# Side-chain changes in a minibinder against a bacterial nucleotidyl transferase domain

A lone phenylalanine beside a cluster of aspartates marked the site on this target, a bacterial polymerase nucleotidyl transferase domain-containing protein. Nearby ran a helix bearing both basic and hydrophobic side chains. All structures and binding outcomes described here were computed, and none was measured.

Target sequence: MVQRIVERFRPVRVILFGSRARGEAGPWSDVDLLVVLEEVANKRQAMVEILRVLNDLPVCKDVVVTTPDEISRRGHVVGDVLRSALREGKVVYERT

Starting binder sequence: SFIEELARRIAELARERGLPPIEPESILEAPRGEEDDDNQLHKVRKYLREAGGPNRLRYLPVFTDALDELN

Modelled complex:
């Protein structure tokens, strides 16, 4: 899963969040991913493209696309999905 | 609004594909009060996972196709 995203989109970071990050997951639990791209022209289109790369996997998925600049601006906002993902998430890939 | 159009298209596609019908109004309630696009879309996806029951995996392609069409 993560390897497909890395190969196709070359993210800065991929963060697993939600039930799997909290250790509450079974083998069929949803997969929630925050995909940090260095820059993105159209976040909705990036989300579509990432979801389609993962489409044949038999689990429910959510993908949130962000950038380092957006994290700086919004990552602390209470109620924001970015803050939730950053606080509870586990980094599963980081570019060196 | 984009989220209203998305909810209508999701409902249409679900019906066309033989999934249990979901009313656009029910989909729209999930992101109610959210101003940010990321938060709105996340809540729509979360609703579809919860409402889909045994069909939850089948609603993901519906969401993706609807988003792609309107984007």

The 71-residue minibinder met the target mainly through its third and fourth helices. Helix 3 faced the target's F17, its acidic cluster of D30, D32 and D62, and its basic K43, R44 and R74. Helix 4 lay along the target's M47, V48, L51 and R52 and reached its loop from P58 to C60. Each variant was made from the running best and compared with it.

## 1. R56P

According to the model, R56P likely diminished binding. In helix 4, the binder's R56 had formed a salt bridge with the target's D30 and rested against its C60. Proline kept only the C60 contact. The missing charge may have mattered, but proline also lacks a backbone NH and restricts the chain, so the cost may have been structural. The starting design remained the running best.

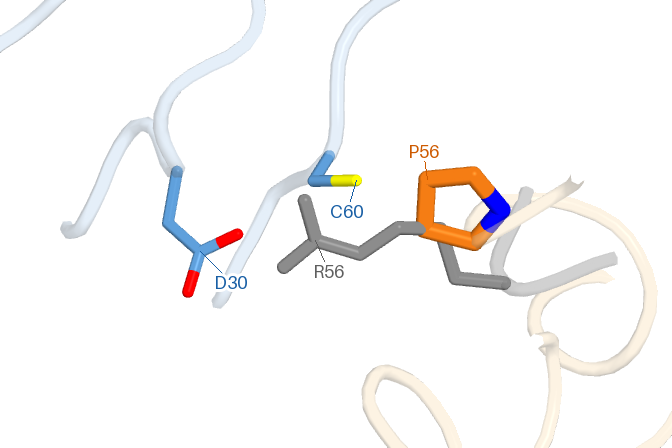
R56P near target D30 and C60, with the old side chain in gray, the new one in orange and target residues in blue. Each close-up shows one of several predicted models, with close polar atoms joined by dashes; the text follows the consensus of the predictions, so the two can differ.

## 2. N39D and D68E

With N39D and D68E in place, the binder was predicted to bind the target less well. Binder position 39, in helix 3, kept its hydrogen bond to the backbone of target V81, but now placed a negative charge beside target D80. In helix 4, E68 preserved the aspartate's salt bridge to target R52 and its contact with V48. Repulsion at position 39 seemed the likelier cause, though neither change was tested alone. Both were dropped.

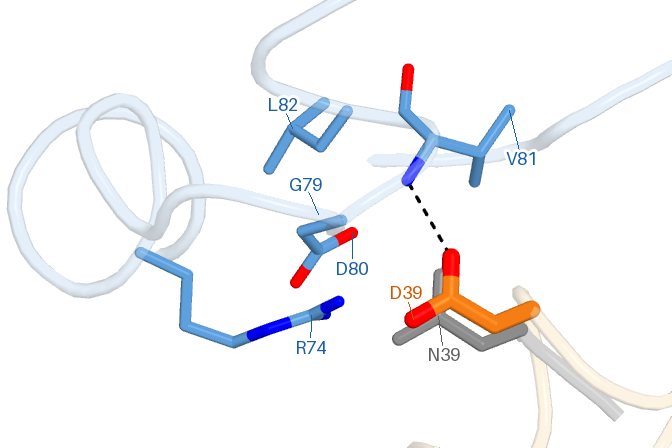
N39D among target R74, G79, D80, V81 and L82.

## 3. D36N and D37E

D36N and D37E were evaluated together, and the computed call on binding was favorable. The binder's loop residue D36 had paired with target R74 while sitting close to the like charge of target D80. Neutral asparagine hydrogen bonded to both. In helix 3, E37 retained the salt bridge to target R44, and the binder's N39 gained a hydrogen bond to the backbone of target G79. Relief of repulsion was a reasonable explanation, although the longer reach of glutamate could also have helped. This variant became the running best.

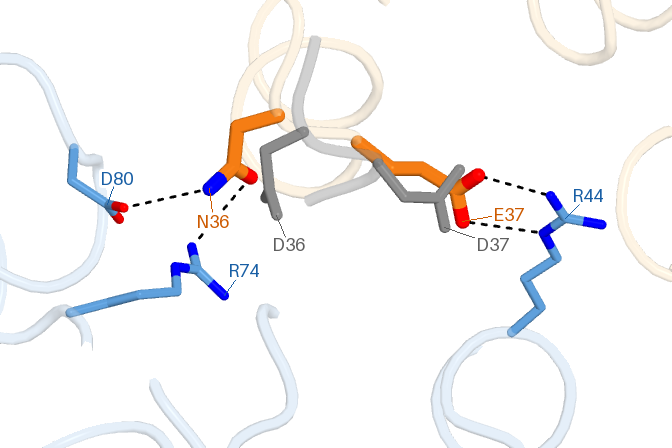
D36N and D37E with target R44, R74 and D80.

## 4. E37Q, R56H and F63N

E37Q, R56H and F63N left the binder's predicted hold on the target far looser than that of the running best. The binder could not be placed reliably, so its new contacts were unknown. Previously, E37 had paired with target R44, R56 with target D30, and F63 in helix 4 had covered target M47 and L51. Giving up complementary charges along with a large hydrophobic group may have been too much at once. None of the changes was kept.

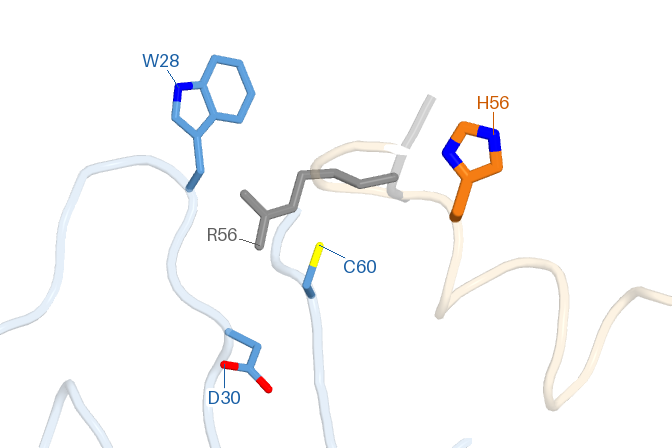
R56H with target W28, D30 and C60.

## 5. F2E, E37R and R49K

With F2E, E37R and R49K, modelled binding weakened. In helix 1, E2 replaced the phenylalanine's packing against target R44 with a salt bridge, while R37 turned an attraction to that same arginine into a repulsion. In helix 3, K49 still paired with target D30 but no longer reached D32 or C60. The binder also lost the bridge from R56 to target D30 and a hydrogen bond from N71 to target N42. The charge reversal at 37 was a natural suspect, but it was not isolated, and the running best stood.

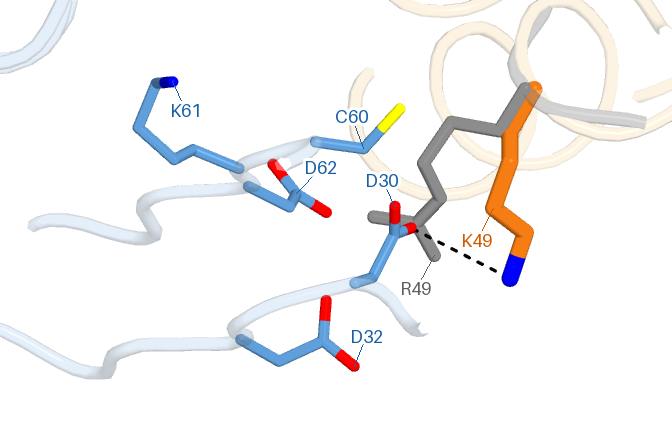
R49K beside target D30, D32, C60, K61 and D62.

## 6. L41R

As far as predicted binding went, L41R was detrimental. The binder's L41, in helix 3, had leaned on target M47. Arginine maintained that contact but brought a positive charge near target R44, and the binder's R56 lost its bridge to target D30. A cation probably suited this partly hydrophobic, partly basic spot poorly. Leucine was retained.

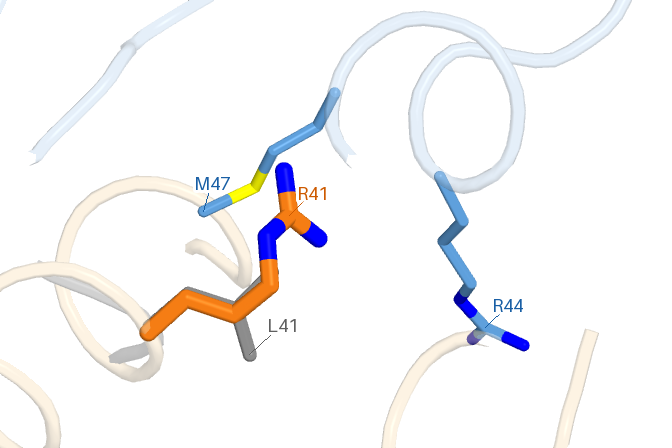
L41R next to target R44 and M47.

## 7. E37W

The model indicated that E37W likely reduced binding. Tryptophan lay against target R44 where glutamate had formed a salt bridge, and the binder's N71 lost its hydrogen bond to target N42. Aromatic rings can interact well with arginine, but here that apparently did not make up for an opposite charge. E37 stayed.

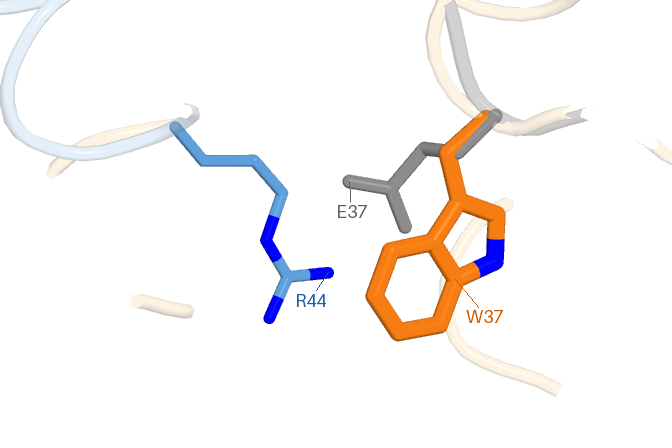
E37W beside target R44.

## 8. L60Y

With L60Y in place, the modelled binder plausibly bound about as well as before. In helix 4, leucine had touched target K61. Tyrosine also reached target L51 and N55 and hydrogen bonded to the L51 backbone, while the binder's R56 lost its bridge to target D30. The gains and the loss may have cancelled, or each may have been worth little. The change was not carried forward.

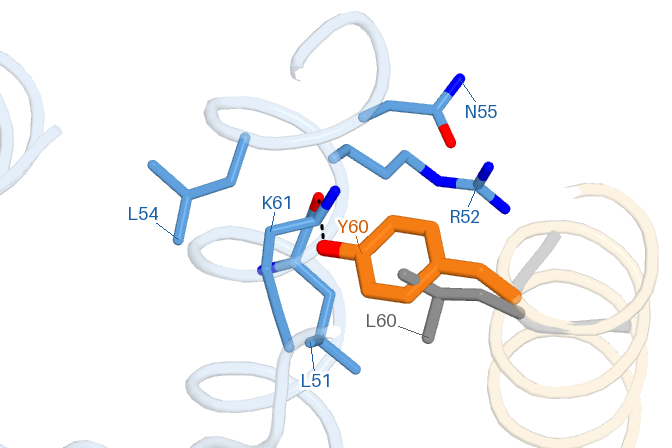
L60Y among target L51, R52, L54, N55 and K61.

## 9. N39M

N39M was assessed for its effect on binding, and the prediction was unfavorable. The binder's N39 had hydrogen bonded to the backbone of target G79 and V81. Methionine merely rested on V81, and the binder's N36 lost its hydrogen bond to target R74. This stretch of target backbone seemed to need a polar partner, which a thioether side chain could hardly supply. Asparagine was kept.

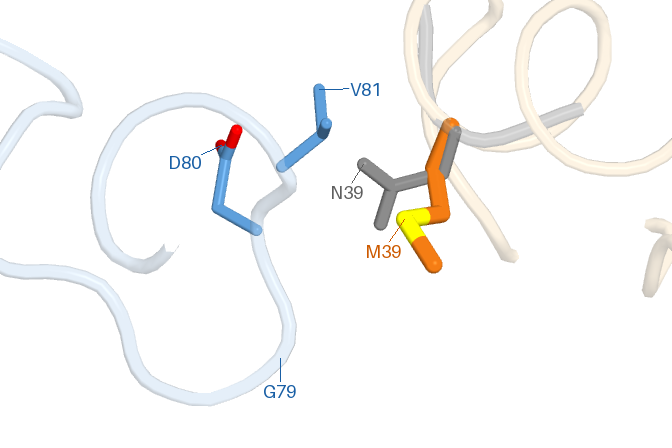
N39M with target G79, D80 and V81.

## 10. N39L, L41Y and R56V

N39L, L41Y and R56V left the computed grip on the target much looser than the running best's. L39 only grazed target G79 and V81, without the backbone hydrogen bonds. Y41 kept contact with target M47 and added packing and a hydrogen bond to R44. V56 touched target C60 but could not pair with D30. Elsewhere, the binder's R45 gained a salt bridge to target D62 and contact with L51, and its L60 shifted from target K61 to C60. The loss at 39 echoed N39M and probably contributed, but the large drop could not be assigned to one change. All were discarded.

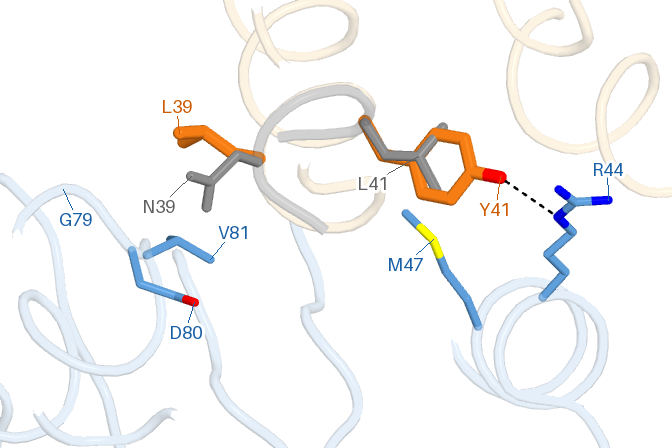
N39L and L41Y with target R44, M47, G79, D80 and V81.

## 11. N39Q

With N39Q, binding was predicted to weaken. Glutamine preserved the hydrogen bond to the backbone of target V81 but not to G79, and the binder's N36 lost its bond to target D80. The amide had only moved outward by a methylene, which suggested that length mattered here as well as polarity. N39 again stayed.

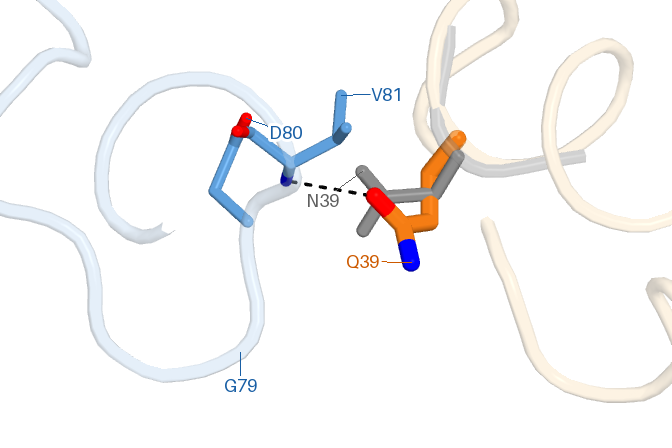
N39Q beside target G79, D80 and V81.

## 12. P61N

For modelled binding to the target, P61N was beneficial. Binder position 61, in helix 4, only brushed target N55 before and after, so its own contacts did not explain the gain. Around it, the binder's R45 gained a salt bridge to target D62 and contact with L51, and its L60 moved from target K61 to C60. Binder L41 left target M47, and binder R56 lost its bridge to target D30, which thus appeared dispensable. Removing a proline may have let the helix settle differently. P61N joined the running best.

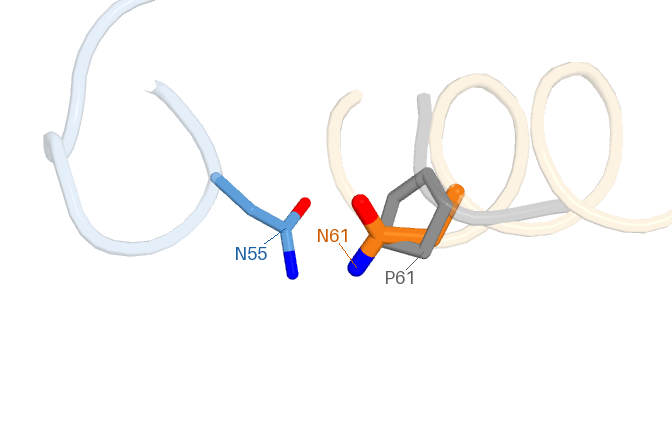
P61N near target N55.

## 13. H42F

Going by the model, H42F likely had no effect on binding. In helix 3, histidine had sat against target F17 and V81 and hydrogen bonded to D62. Phenylalanine touched the same residues without the hydrogen bond. Either that bond counted for little or a more hydrophobic ring compensated for it. The running best kept histidine.

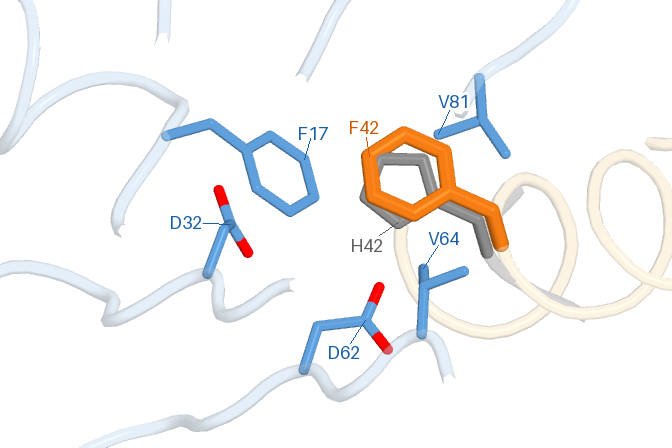
H42F among target F17, D32, D62, V64 and V81.

## 14. H42F, Y47F and R49N

With H42F, Y47F and R49N in place, all in helix 3, the binder was expected to bind the target better. F42 nestled against target F17, D32, D62 and V81, while binder position 47 made no lasting target contact in either form. N49 gave up the arginine's salt bridges to target D30 and D32, hydrogen bonding to D30 and staying against C60. The binder's K46 took over those bridges, and its F63 gained contact with target L51.

Since H42F alone had been neutral, the gain presumably required at least one of the other changes. One reading was that a shorter residue at 49 made room for K46 at the acidic cluster. All three changes were carried forward.

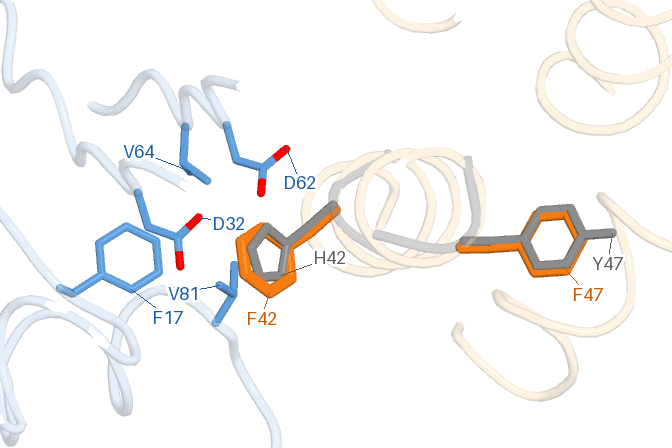
H42F and Y47F with target F17, D32, D62, V64 and V81.

## 15. F42Y, F63I and T64V

When F42Y, F63I and T64V were evaluated, the computed verdict was unfavorable. Y42 retained target F17, D62 and V81 but lost D32. In helix 4, I63 failed to keep the phenylalanine's contacts with target M47 and L51, V64 lost target V48, and the unchanged L67 came away from target R44. Thinner packing along the target helix was a plausible cause, though the added hydroxyl at 42 could not be excluded. The running best was unchanged.

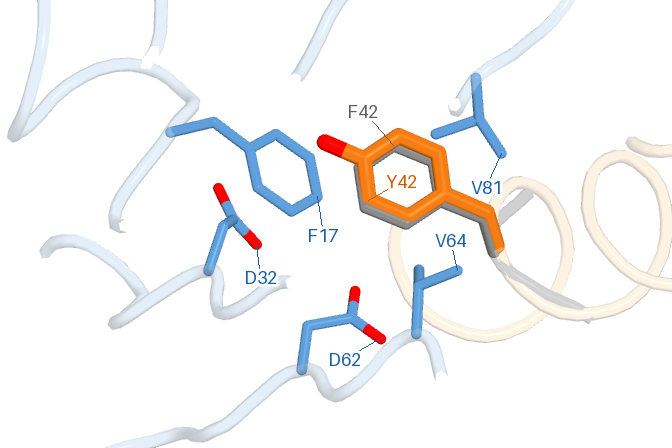
F42Y among target F17, D32, D62, V64 and V81.

## 16. R56M and T64I

R56M and T64I left the predicted hold on the target about as it was. By then the binder's R56 only lay against target C60, a role that methionine also filled. I64 kept target L51 and R52 but lost V48. The binder's L41 regained target M47, and its N61 hydrogen bonded to target N55. Unless opposing effects cancelled, neither the charge at 56 nor the hydroxyl at 64 seemed essential. The pair was not adopted.

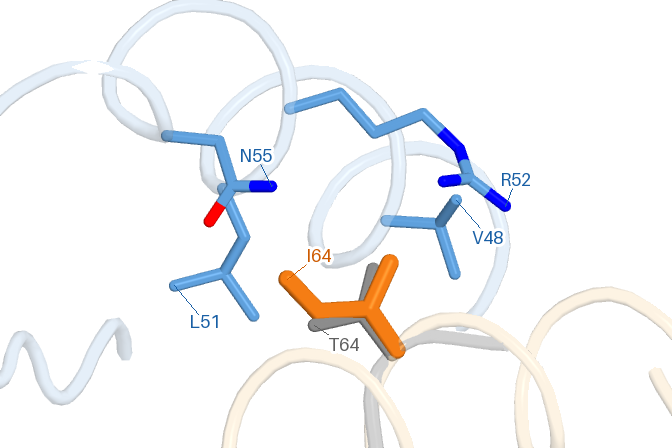
T64I beside target V48, L51, R52 and N55.

## 17. R45E and D68I

With R45E and D68I, computed binding weakened. In helix 3, R45 had hydrogen bonded to the backbone of target K61 and paired with D62. Glutamate lost both interactions and faced the like charges of target D30, D32 and D62. I68 touched target V48 and R52 but forfeited the R52 salt bridge. The binder's N39 also lost its bond to target G79, and its N49 no longer packed against target D30 and C60. New packing by binder L41, L60 and N71 apparently could not offset the poorer charge matching, and neither change was kept.

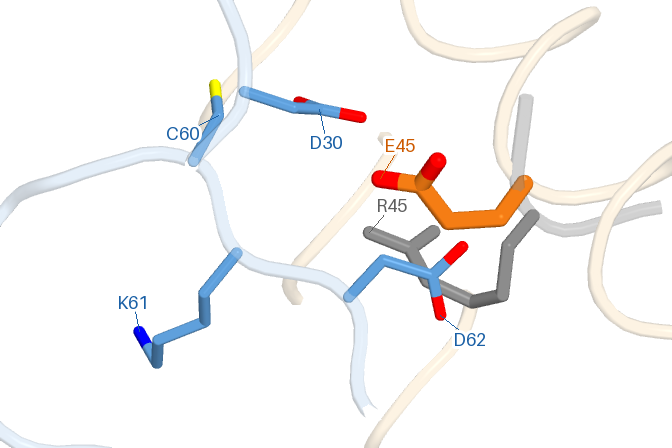
R45E near target D30, C60, K61 and D62.

## 18. R56E and D68V

In terms of predicted binding, R56E with D68V was strongly detrimental. E56 lost target C60 and found no stable partner, perhaps repelled by target D30. V68 exchanged the salt bridge to target R52 for a backbone hydrogen bond and packing against V48, L51 and R52. Helix 3 contacts shifted too: binder K46 ceded target D30 to binder R45, F42 left target D62, and N39 lost its bond to target G79. The pair may have unsettled the whole pose, and it was not carried forward.

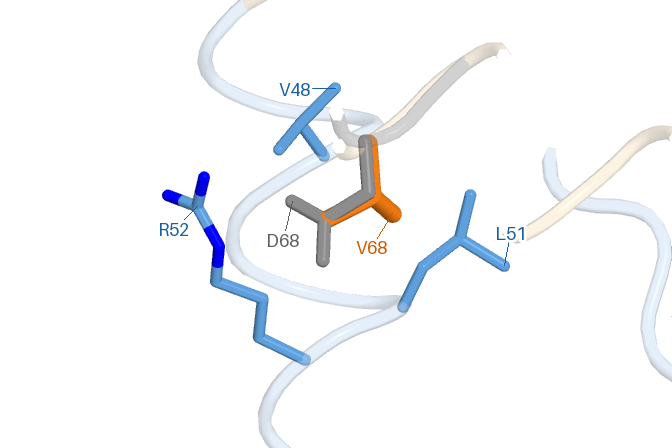
D68V with target V48, L51 and R52, the old binder laid onto the new pose.

## The final design

Variant 14 was the best overall and was predicted to bind far better than the start, with a confidently modelled interface. It carried D36N, D37E, H42F, Y47F, R49N and P61N.

Final binder sequence: SFIEELARRIAELARERGLPPIEPESILEAPRGEENEDNQLFKVRKFLNEAGGPNRLRYLNVFTDALDELN

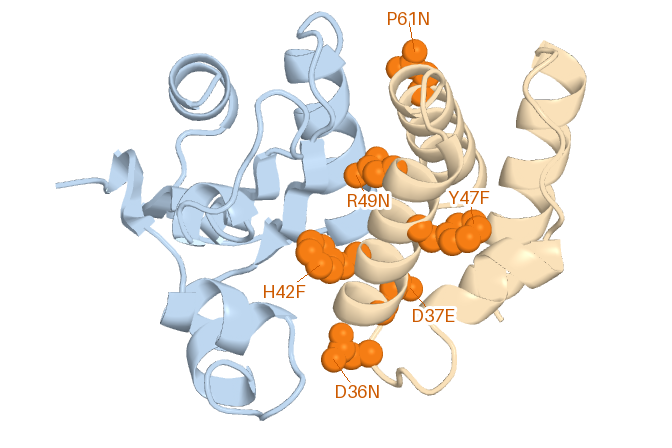
The whole final complex, with the target in pale blue, the binder in pale orange and side chains that differ from the start as orange spheres.

## What the target wanted from a binder

Around helix 3, the predictions favored local charge matching. The binder's acidic E37 faced target R44, and its D38 faced target K43 and R74. Its basic R45 and K46 served the target's D30, D32 and D62, with a neutral N49 alongside. Near target D80, small neutral amides suited binder positions 36 and 39, and asparagine at 39 fared better than every replacement tried. Position 42 held a ring, histidine or phenylalanine, against target F17 and V81.

Along helix 4, the favored designs set hydrophobic L57 on the target's P58 to C60 loop, and F63 and L67 on its M47, V48 and L51 patch. The binder's acidic D65 and D68 paired with target R52, and asparagine was preferred to proline at binder position 61. The roles of binder residues 38, 46, 57, 65 and 67 rested on modelled contacts alone, since they were never changed.

The predictions disfavored proline at binder position 56, arginine at 41, tryptophan at 37 and longer side chains at 39. On the less direct evidence of combined changes, they also argued against acids at 39, 45 or 56, a base at 37, and removing the ring at 63 or the acid at 68.